User: The target is a bacterial type II toxin-antitoxin system protein with a ParE-like toxin domain.

Target sequence: MKVYETQKFRRLREKLKSNTEKDALKNAIVEVVKNPLAYKKLKGEFKDMRRYKYTIDGQERRLIFKIEGDILYLVSFGPREGIYK

Starting minibinder sequence: SDEAVEALIEEYIQEMLEEAESEDDVYEFIYDIIDAAEALSTGSLKEKRKLFKKAMGRNFAEYAPPKQRKFYEKIADKVIDEVIDWENENDD

In silico complex, binder last:
Amino acid sequence: MKVYETQKFRRLREKLKSNTEKDALKNAIVEVVKNPLAYKKLKGEFKDMRRYKYTIDGQERRLIFKIEGDILYLVSFGPREGIYK
Amino acid sequence: SDEAVEALIEEYIQEMLEEAESEDDVYEFIYDIIDAAEALSTGSLKEKRKLFKKAMGRNFAEYAPPKQRKFYEKIADKVIDEVIDWENENDD
């Protein structure tokens, strides 16, 4: 499986300053690459976008990625909070 | 394109209205909608914010029960601002 970054994903990744954030993102990518079809598919017939949730110090993050054939595209990531924090 | 983003938002909102059973479900659906819409859209962050708020509001006005419309709009505004502000905070 080939892994590519969108330009937006690279920009967001390169601006991370915390080693904790960098390490958590790296681990999230590793988990997605292991089994990308295991994670929730976002709606939309033709997109096959998915999300992986991970946590840093009790705060939720979402990694957004897309699968096209044998290619994995890393699209975005960031904090995503519900109504209960 | 804006048209593709609007079509995606409409499809996801209709699915949310059929399937969501709790406030947490509504938040999860709206995050999924906005994450996907943002991934598809181009333009400035200001333009994206306006497009998403307008498309969400129009679809809630058309498809949501009147008693719930204001609640859904409040959640959507909060989620749009969070997603856009994250990217804005990491720009210049």

Expert: All structures and binding effects here are computed estimates that only experiments could confirm.

User: The first design changes binder Glu11 to Asp and Glu38 to Phe. Glu11 sits near the target's like-charged Glu45, and Glu38 forms a salt bridge with target Lys8. What happens?

Expert: It ranks far worse, with no reliable binding pose predicted. Neither edit can be blamed individually, and the starting design remains the parent, the best so far on which edits are made.

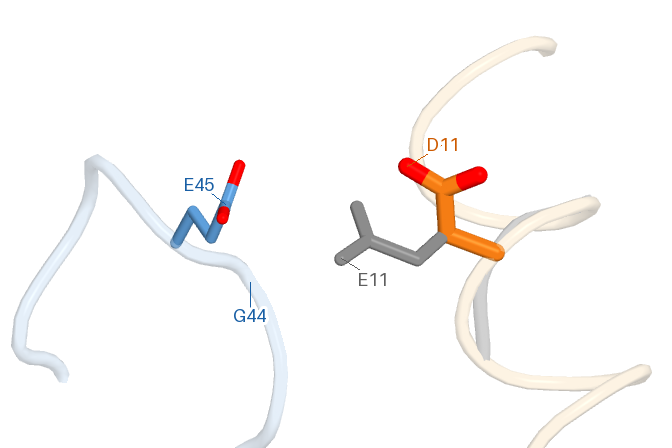
Glu11 to Asp near target Gly44 and Glu45, with the old side chain gray, the new one orange and target residues blue. These views use one predicted model apiece and draw its polar contacts as dashes; the text goes by what most predictions agree on, which may be fewer bonds.

User: What about Glu19 to Asn with Asn90 to Asp? Neither binder residue keeps a regular contact with the target.

Expert: The predicted effect is strongly negative, and the binder's placement becomes uncertain. The contacts offer no explanation. Both edits are dropped.

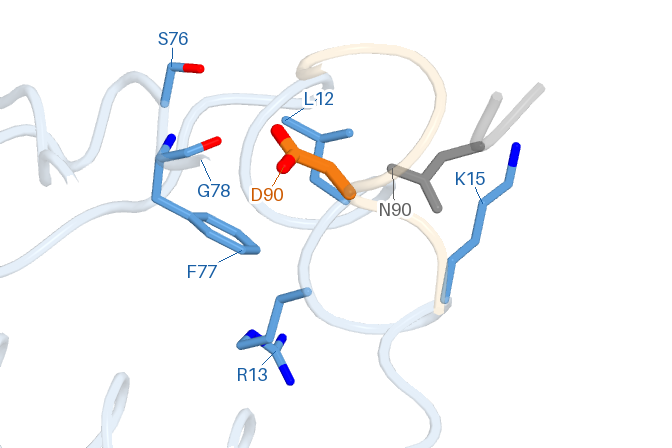
Asn90 to Asp near target Leu12, Arg13, Lys15 and Phe77.

User: And Glu38 to Gln alone, at the salt bridge to target Lys8?

Expert: This ranks far worse, without a dependable pose, so the parent stays. Glutamine keeps the size but removes the charge. That pairing may matter in this particular parent, though the contacts cannot establish why the drop is so large.

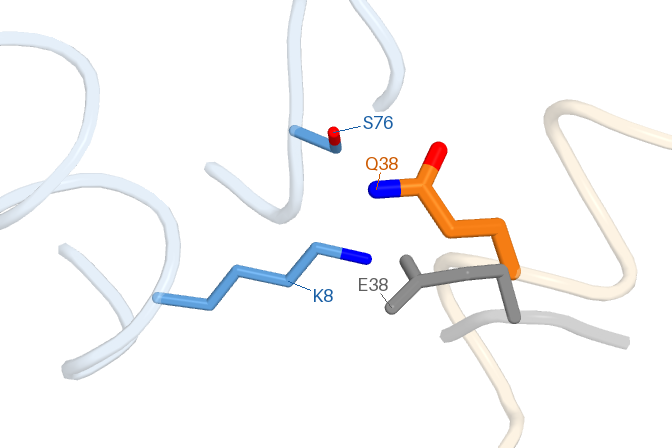
Glu38 to Gln beside target Lys8 and Ser76.

User: Next is Leu8 to Met in the binder's first helix, where the leucine has no lasting target contact.

Expert: It ranks better and becomes the parent. Met8 rests against target Lys43, and binder Glu11 gains a salt bridge to that lysine. Binder Tyr31 adds contacts with target Gly82 and Ile83, while binder Glu15 and Glu23 lose some packing. Methionine's longer, flexible chain probably reaches a loop that leucine cannot.

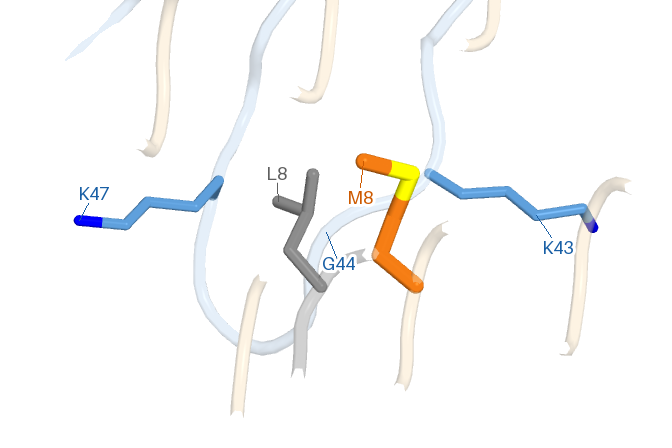
Leu8 to Met near target Lys43, Gly44 and Lys47.

User: How does Ala39 to Glu with Ser41 to Ala do? Ala39 lies against target Met49, and Ser41 is in a binder loop with no regular target contact.

Expert: The pair ranks far worse and is discarded, with no trustworthy pose. A larger, charged residue may fit poorly beside the hydrophobic methionine, but the loop edit could also be responsible.

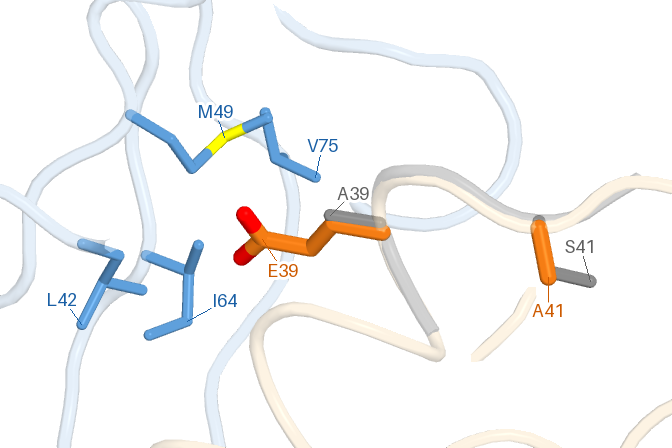
Ala39 to Glu and Ser41 to Ala, with target Leu42, Met49, Ile64 and Val75.

User: Consider Glu38 to Ile and Glu82 to Ala. Glu38 pairs with target Lys8. Glu82 lies against target Arg80 and the like-charged Glu81, and hydrogen-bonds to the backbone of Glu81 and Gly82.

Expert: The predicted effect is strongly negative, so the parent is unchanged. Neither new residue holds a contact, and binder Tyr31, Asp35 and Lys78 also lose interactions with target Arg80 or Gly82. A looser hold on that loop is a plausible cause, although the two edits cannot be separated.

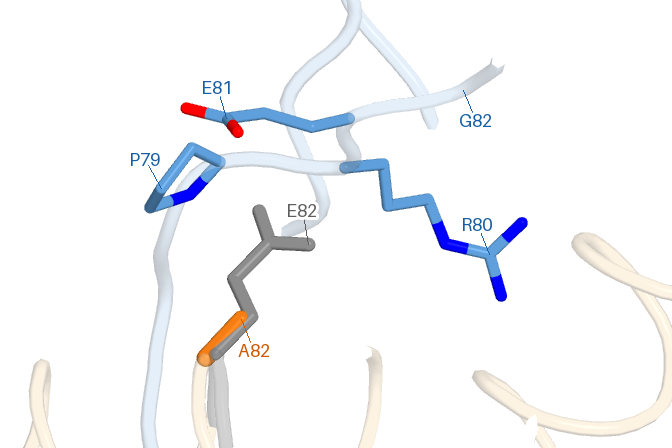
Glu82 to Ala beside target Pro79, Arg80, Glu81 and Gly82.

User: What does Glu11 to Lys do? In the parent, Glu11 makes a salt bridge with target Lys43.

Expert: It ranks worse and is set aside. Lys11 pairs with target Glu45 as the binder repositions. Binder Met8 moves to target Glu45 and Phe46, and binder Glu15 bonds to the backbone of target Gly44. However, binder Met8, Tyr12 and Glu15 each lose an interaction with Lys43, a trade that apparently does not pay in this parent.

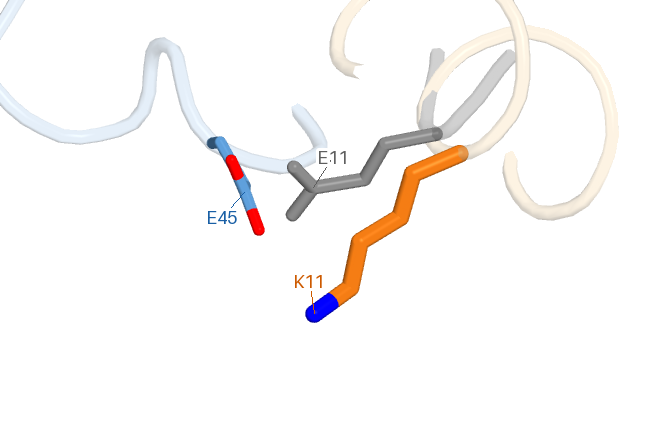
Glu11 to Lys beside target Glu45.

User: Now take Asp35 to Tyr, in the binder's second helix. Asp35 forms salt bridges with target Arg62 and Arg80 and touches Ile64.

Expert: On its own, this ranks far worse, and the parent stands. The tyrosine lies against target Arg62, Ile64 and Gly78 and hydrogen-bonds to the backbone of Gly78 and Pro79. Binder Asp24 and Glu28 pick up salt bridges to the arginines, while binder Asp32 loses its bridge to Arg80. With these neighbors, the ring seems not to make up for the disturbed charge network.

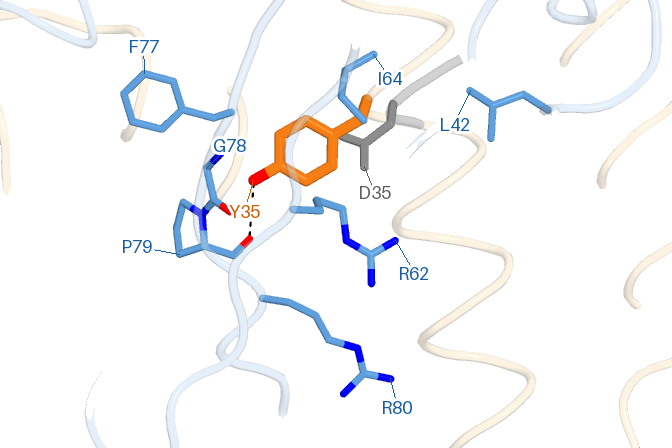
Asp35 to Tyr among target Arg62, Ile64, Gly78, Pro79 and Arg80.

User: What about Ser41 to Ala, Glu82 to Thr and Glu89 to Lys? Ser41 has no regular target contact, Glu82 holds target residues Arg80 to Gly82, and Glu89 only grazes target Lys15.

Expert: Together they rank far worse, leaving the pose unresolved, and none is kept. Losing Glu82's backbone hydrogen bonds may contribute, but Ser41 to Ala also recurs from an earlier unfavorable design, so the cause is ambiguous.

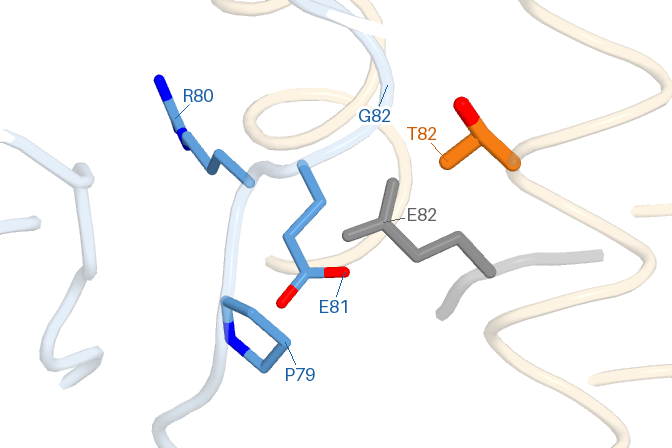
Glu82 to Thr beside target Pro79, Arg80, Glu81 and Gly82.

User: The next design combines Glu11 to Lys, Glu28 to Asp and Asp35 to Tyr. The old residues form salt bridges to the target: Glu11 with Lys43, Glu28 with Arg51 and Lys53, and Asp35 with Arg62 and Arg80.

Expert: The predicted effect is positive, and all three edits enter the parent. The binder settles differently, with Lys11 against target Glu45 and Met8 against Glu45 and Phe46, again giving up interactions with Lys43. Asp28 pairs with target Arg51, Lys53, Arg62 and Arg80. Tyr35 covers target Arg62 and Phe77 through Pro79, bonding to the Pro79 backbone.

Asp28 plausibly takes over the arginines that Asp35 served, freeing the tyrosine to pack. The gain belongs to the combination: two of these edits rank worse alone, and Asp28 is not tested alone.

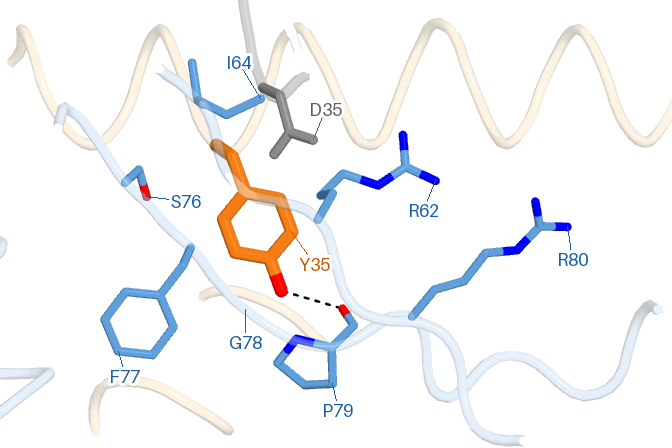
Asp35 to Tyr among target Arg62, Phe77, Gly78, Pro79 and Arg80.

User: How about Asp32 to Gln with Asn90 to Asp? Asp32 touches target Leu42 and pairs with Arg51 and Arg62, while Asn90 brushes target Lys15.

Expert: That design ranks far worse, with no convincing pose, and is dropped. Neutralizing an acid between two arginines is a likely cost, but Asn90 to Asp appears in an earlier large drop too.

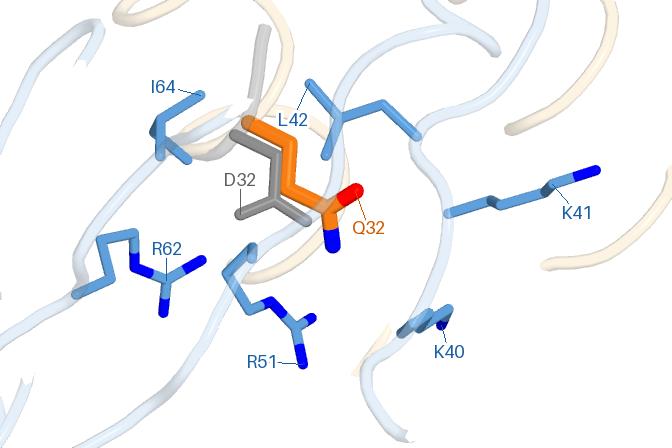
Asp32 to Gln near target Leu42, Arg51 and Arg62.

User: And Ile34 to Val? The binder's isoleucine makes no consistent target contact.

Expert: The ranking is essentially unchanged, and the parent keeps Ile34. Valine makes no lasting contact either, so trimming a methyl group here probably leaves the interface alone.

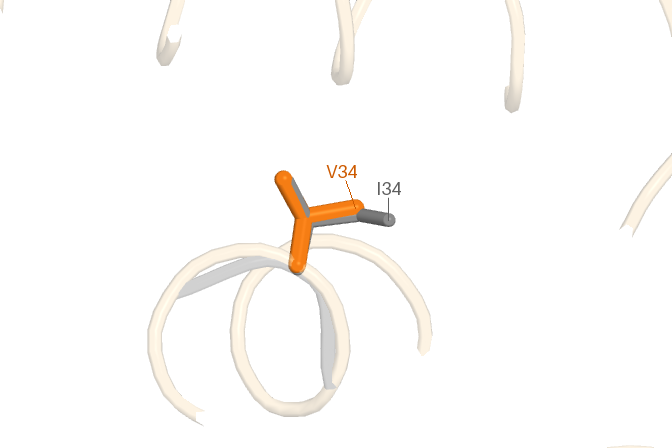
Ile34 to Val, with no target residue close enough to show.

User: What follows from Asp28 to Asn? Asp28 pairs with target Arg51, Lys53, Arg62 and Arg80, and sits near Glu60.

Expert: The predicted effect is negative, so Asp28 stays. Asparagine still hydrogen-bonds to target Lys53, Arg62 and Arg80, but the salt bridges are gone. Since the two side chains have nearly the same shape, the charge is probably what this basic cluster favors, despite the nearby glutamate.

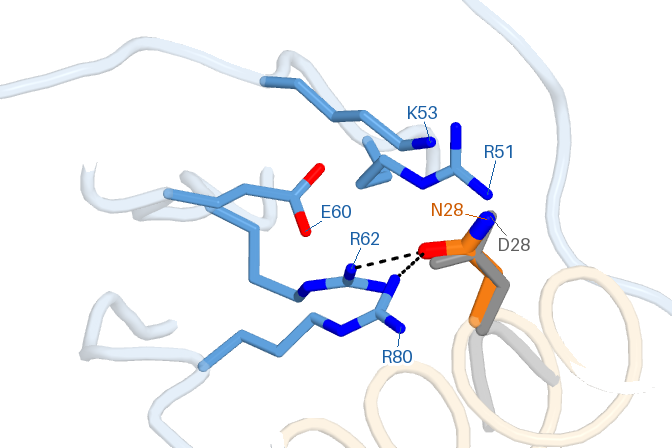
Asp28 to Asn among target Arg51, Lys53, Glu60, Arg62 and Arg80.

User: Then there is Tyr12 to Leu with Asp28 to Trp. Tyr12 leans on target Lys43, and Asp28 sits in that basic cluster.

Expert: It ranks far worse, and no pose is predicted with confidence. Tryptophan removes the charge and may crowd the cluster, though losing the Tyr12 ring could add to the effect. The parent keeps both original residues.

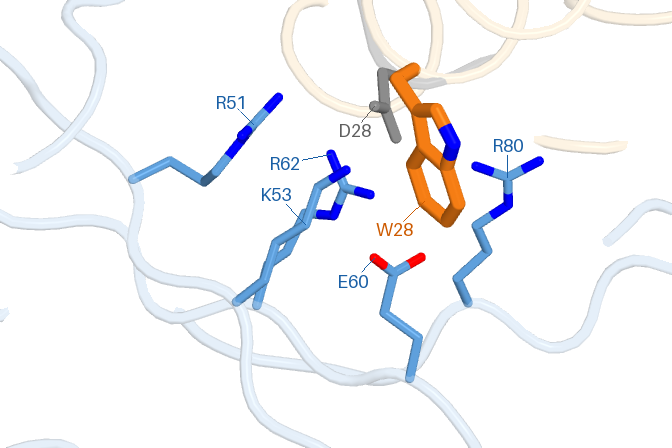
Asp28 to Trp near target Arg51, Lys53, Arg62 and Arg80.

User: What about Met8 to Ile and Asp32 to Trp? Met8 contacts target Glu45 and Phe46, and Asp32 pairs with target Arg51 and Arg62.

Expert: The predicted effect is strongly negative, again without a reliable pose, and neither edit is kept. Isoleucine has less reach than methionine, and tryptophan cannot make salt bridges. Either could explain the drop.

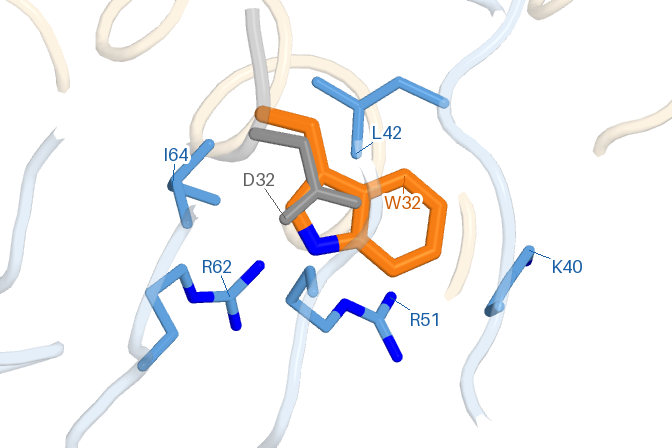
Asp32 to Trp near target Leu42, Arg51 and Arg62.

User: Next come Glu38 to Leu and Asn90 to Leu. Glu38 still pairs with target Lys8, and Asn90 lightly touches target Lys15.

Expert: This ranks better and becomes the parent. Leu38 hydrogen-bonds to Lys8 through its backbone, Leu90 nestles against Lys15, and binder Glu87 gains a salt bridge to target Arg11. Leucine may suit the hydrocarbon stem of Lys15, but neither edit is isolated. In this setting, position 38 evidently can do without its charge.

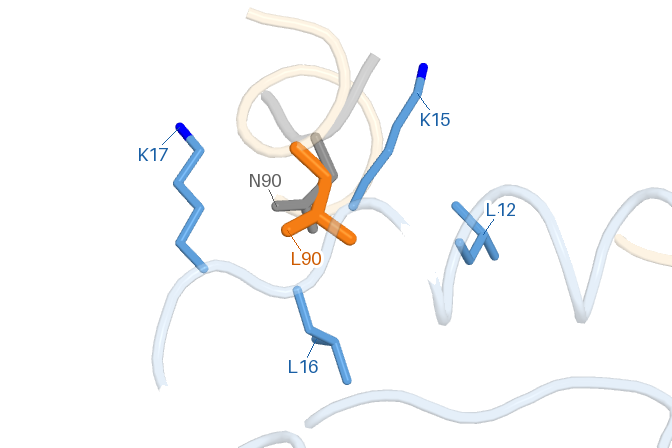
Asn90 to Leu near target Leu12, Lys15, Leu16 and Lys17.

User: How does Tyr27 to Trp fare? Tyr27 lies against target Arg80 and Ile83.

Expert: It ranks about the same, so Tyr27 is retained. Tryptophan keeps those contacts and adds target Gly82, suggesting that either aromatic ring can cover this loop.

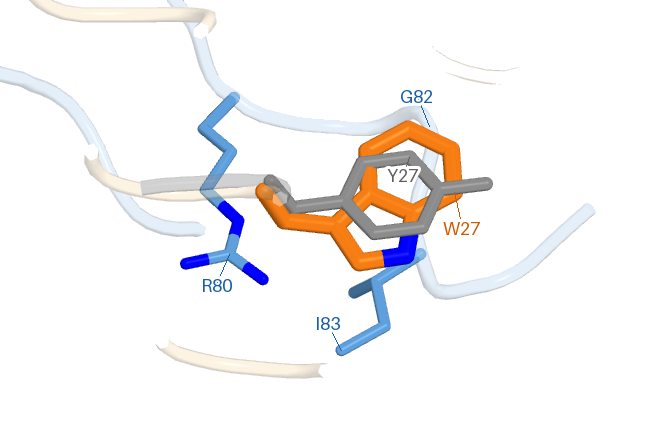
Tyr27 to Trp beside target Arg80, Gly82 and Ile83.

User: And Trp86 to Tyr with Glu89 to Lys? Trp86 rests against target Leu16 and Pro79, and Glu89 just skims target Lys17.

Expert: The predicted effect is positive, making this the new parent. Tyr86 hydrogen-bonds to target Arg61 and lies along Phe77, Gly78 and Pro79, while binder Leu90 gains target Leu12. Lys89 has no persistent contact. A smaller ring with a hydroxyl plausibly fits better here, although an indirect contribution from Lys89 cannot be excluded.

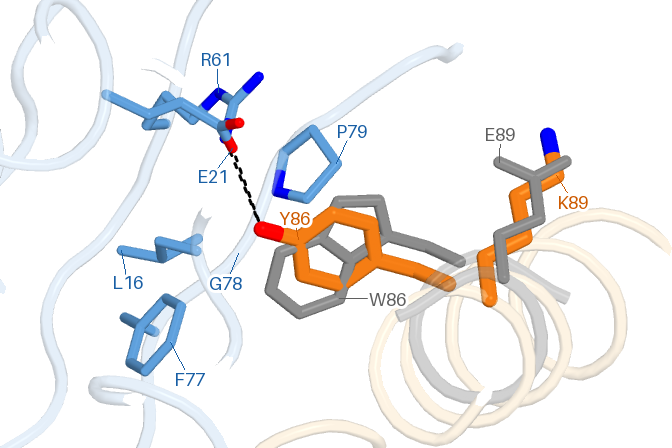
Trp86 to Tyr and Glu89 to Lys, with target Leu16, Arg61, Phe77, Gly78 and Pro79.

User: Which design is best overall?

Expert: That last one, which ranks far better than the start and has a confidently predicted interface. It carries Leu8 to Met, Glu11 to Lys, Glu28 to Asp, Asp35 to Tyr, Glu38 to Leu, Trp86 to Tyr, Glu89 to Lys and Asn90 to Leu.

Final sequence: SDEAVEAMIEKYIQEMLEEAESEDDVYDFIYDIIYAALALSTGSLKEKRKLFKKAMGRNFAEYAPPKQRKFYEKIADKVIDEVIDYENKLDD

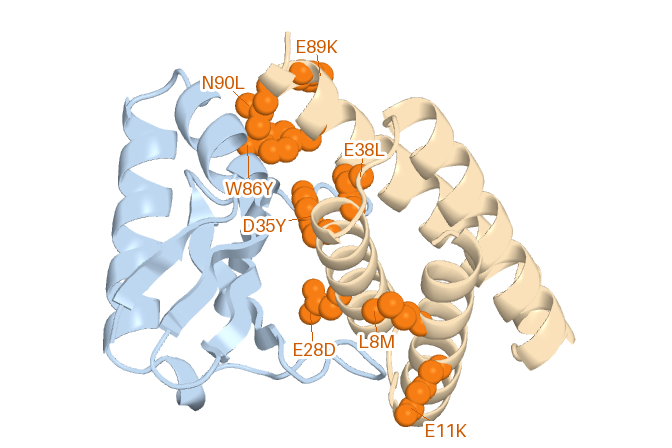
The final complex, with the target pale blue, the binder pale orange and side chains that differ from the start as orange spheres.

User: What does this target want from a binder?

Expert: The predictions favor acids facing the target's basic cluster of Arg51, Lys53, Arg62 and Arg80. Binder Asp28 has the clearest support, with Asp32 and Asp24 alongside it. They also favor aromatic rings along target Phe77 to Arg80, supplied by binder Tyr27, Tyr31, Tyr35 and Tyr86.

At the edges, the favored design has flexible Met8 against target Glu45 and Phe46, hydrophobic Leu90 against target Leu12, Lys15 and Phe77, and acidic Glu87 paired with target Lys8 and Arg11.

The predictions argue against neutralizing binder position 28 and, less directly, against neutral or bulky residues at 32, a charge at 39 or a shorter side chain at 82. Lys11 and Tyr35 are favored only together with Asp28, and Leu38 only alongside Leu90, so avoid transferring them singly.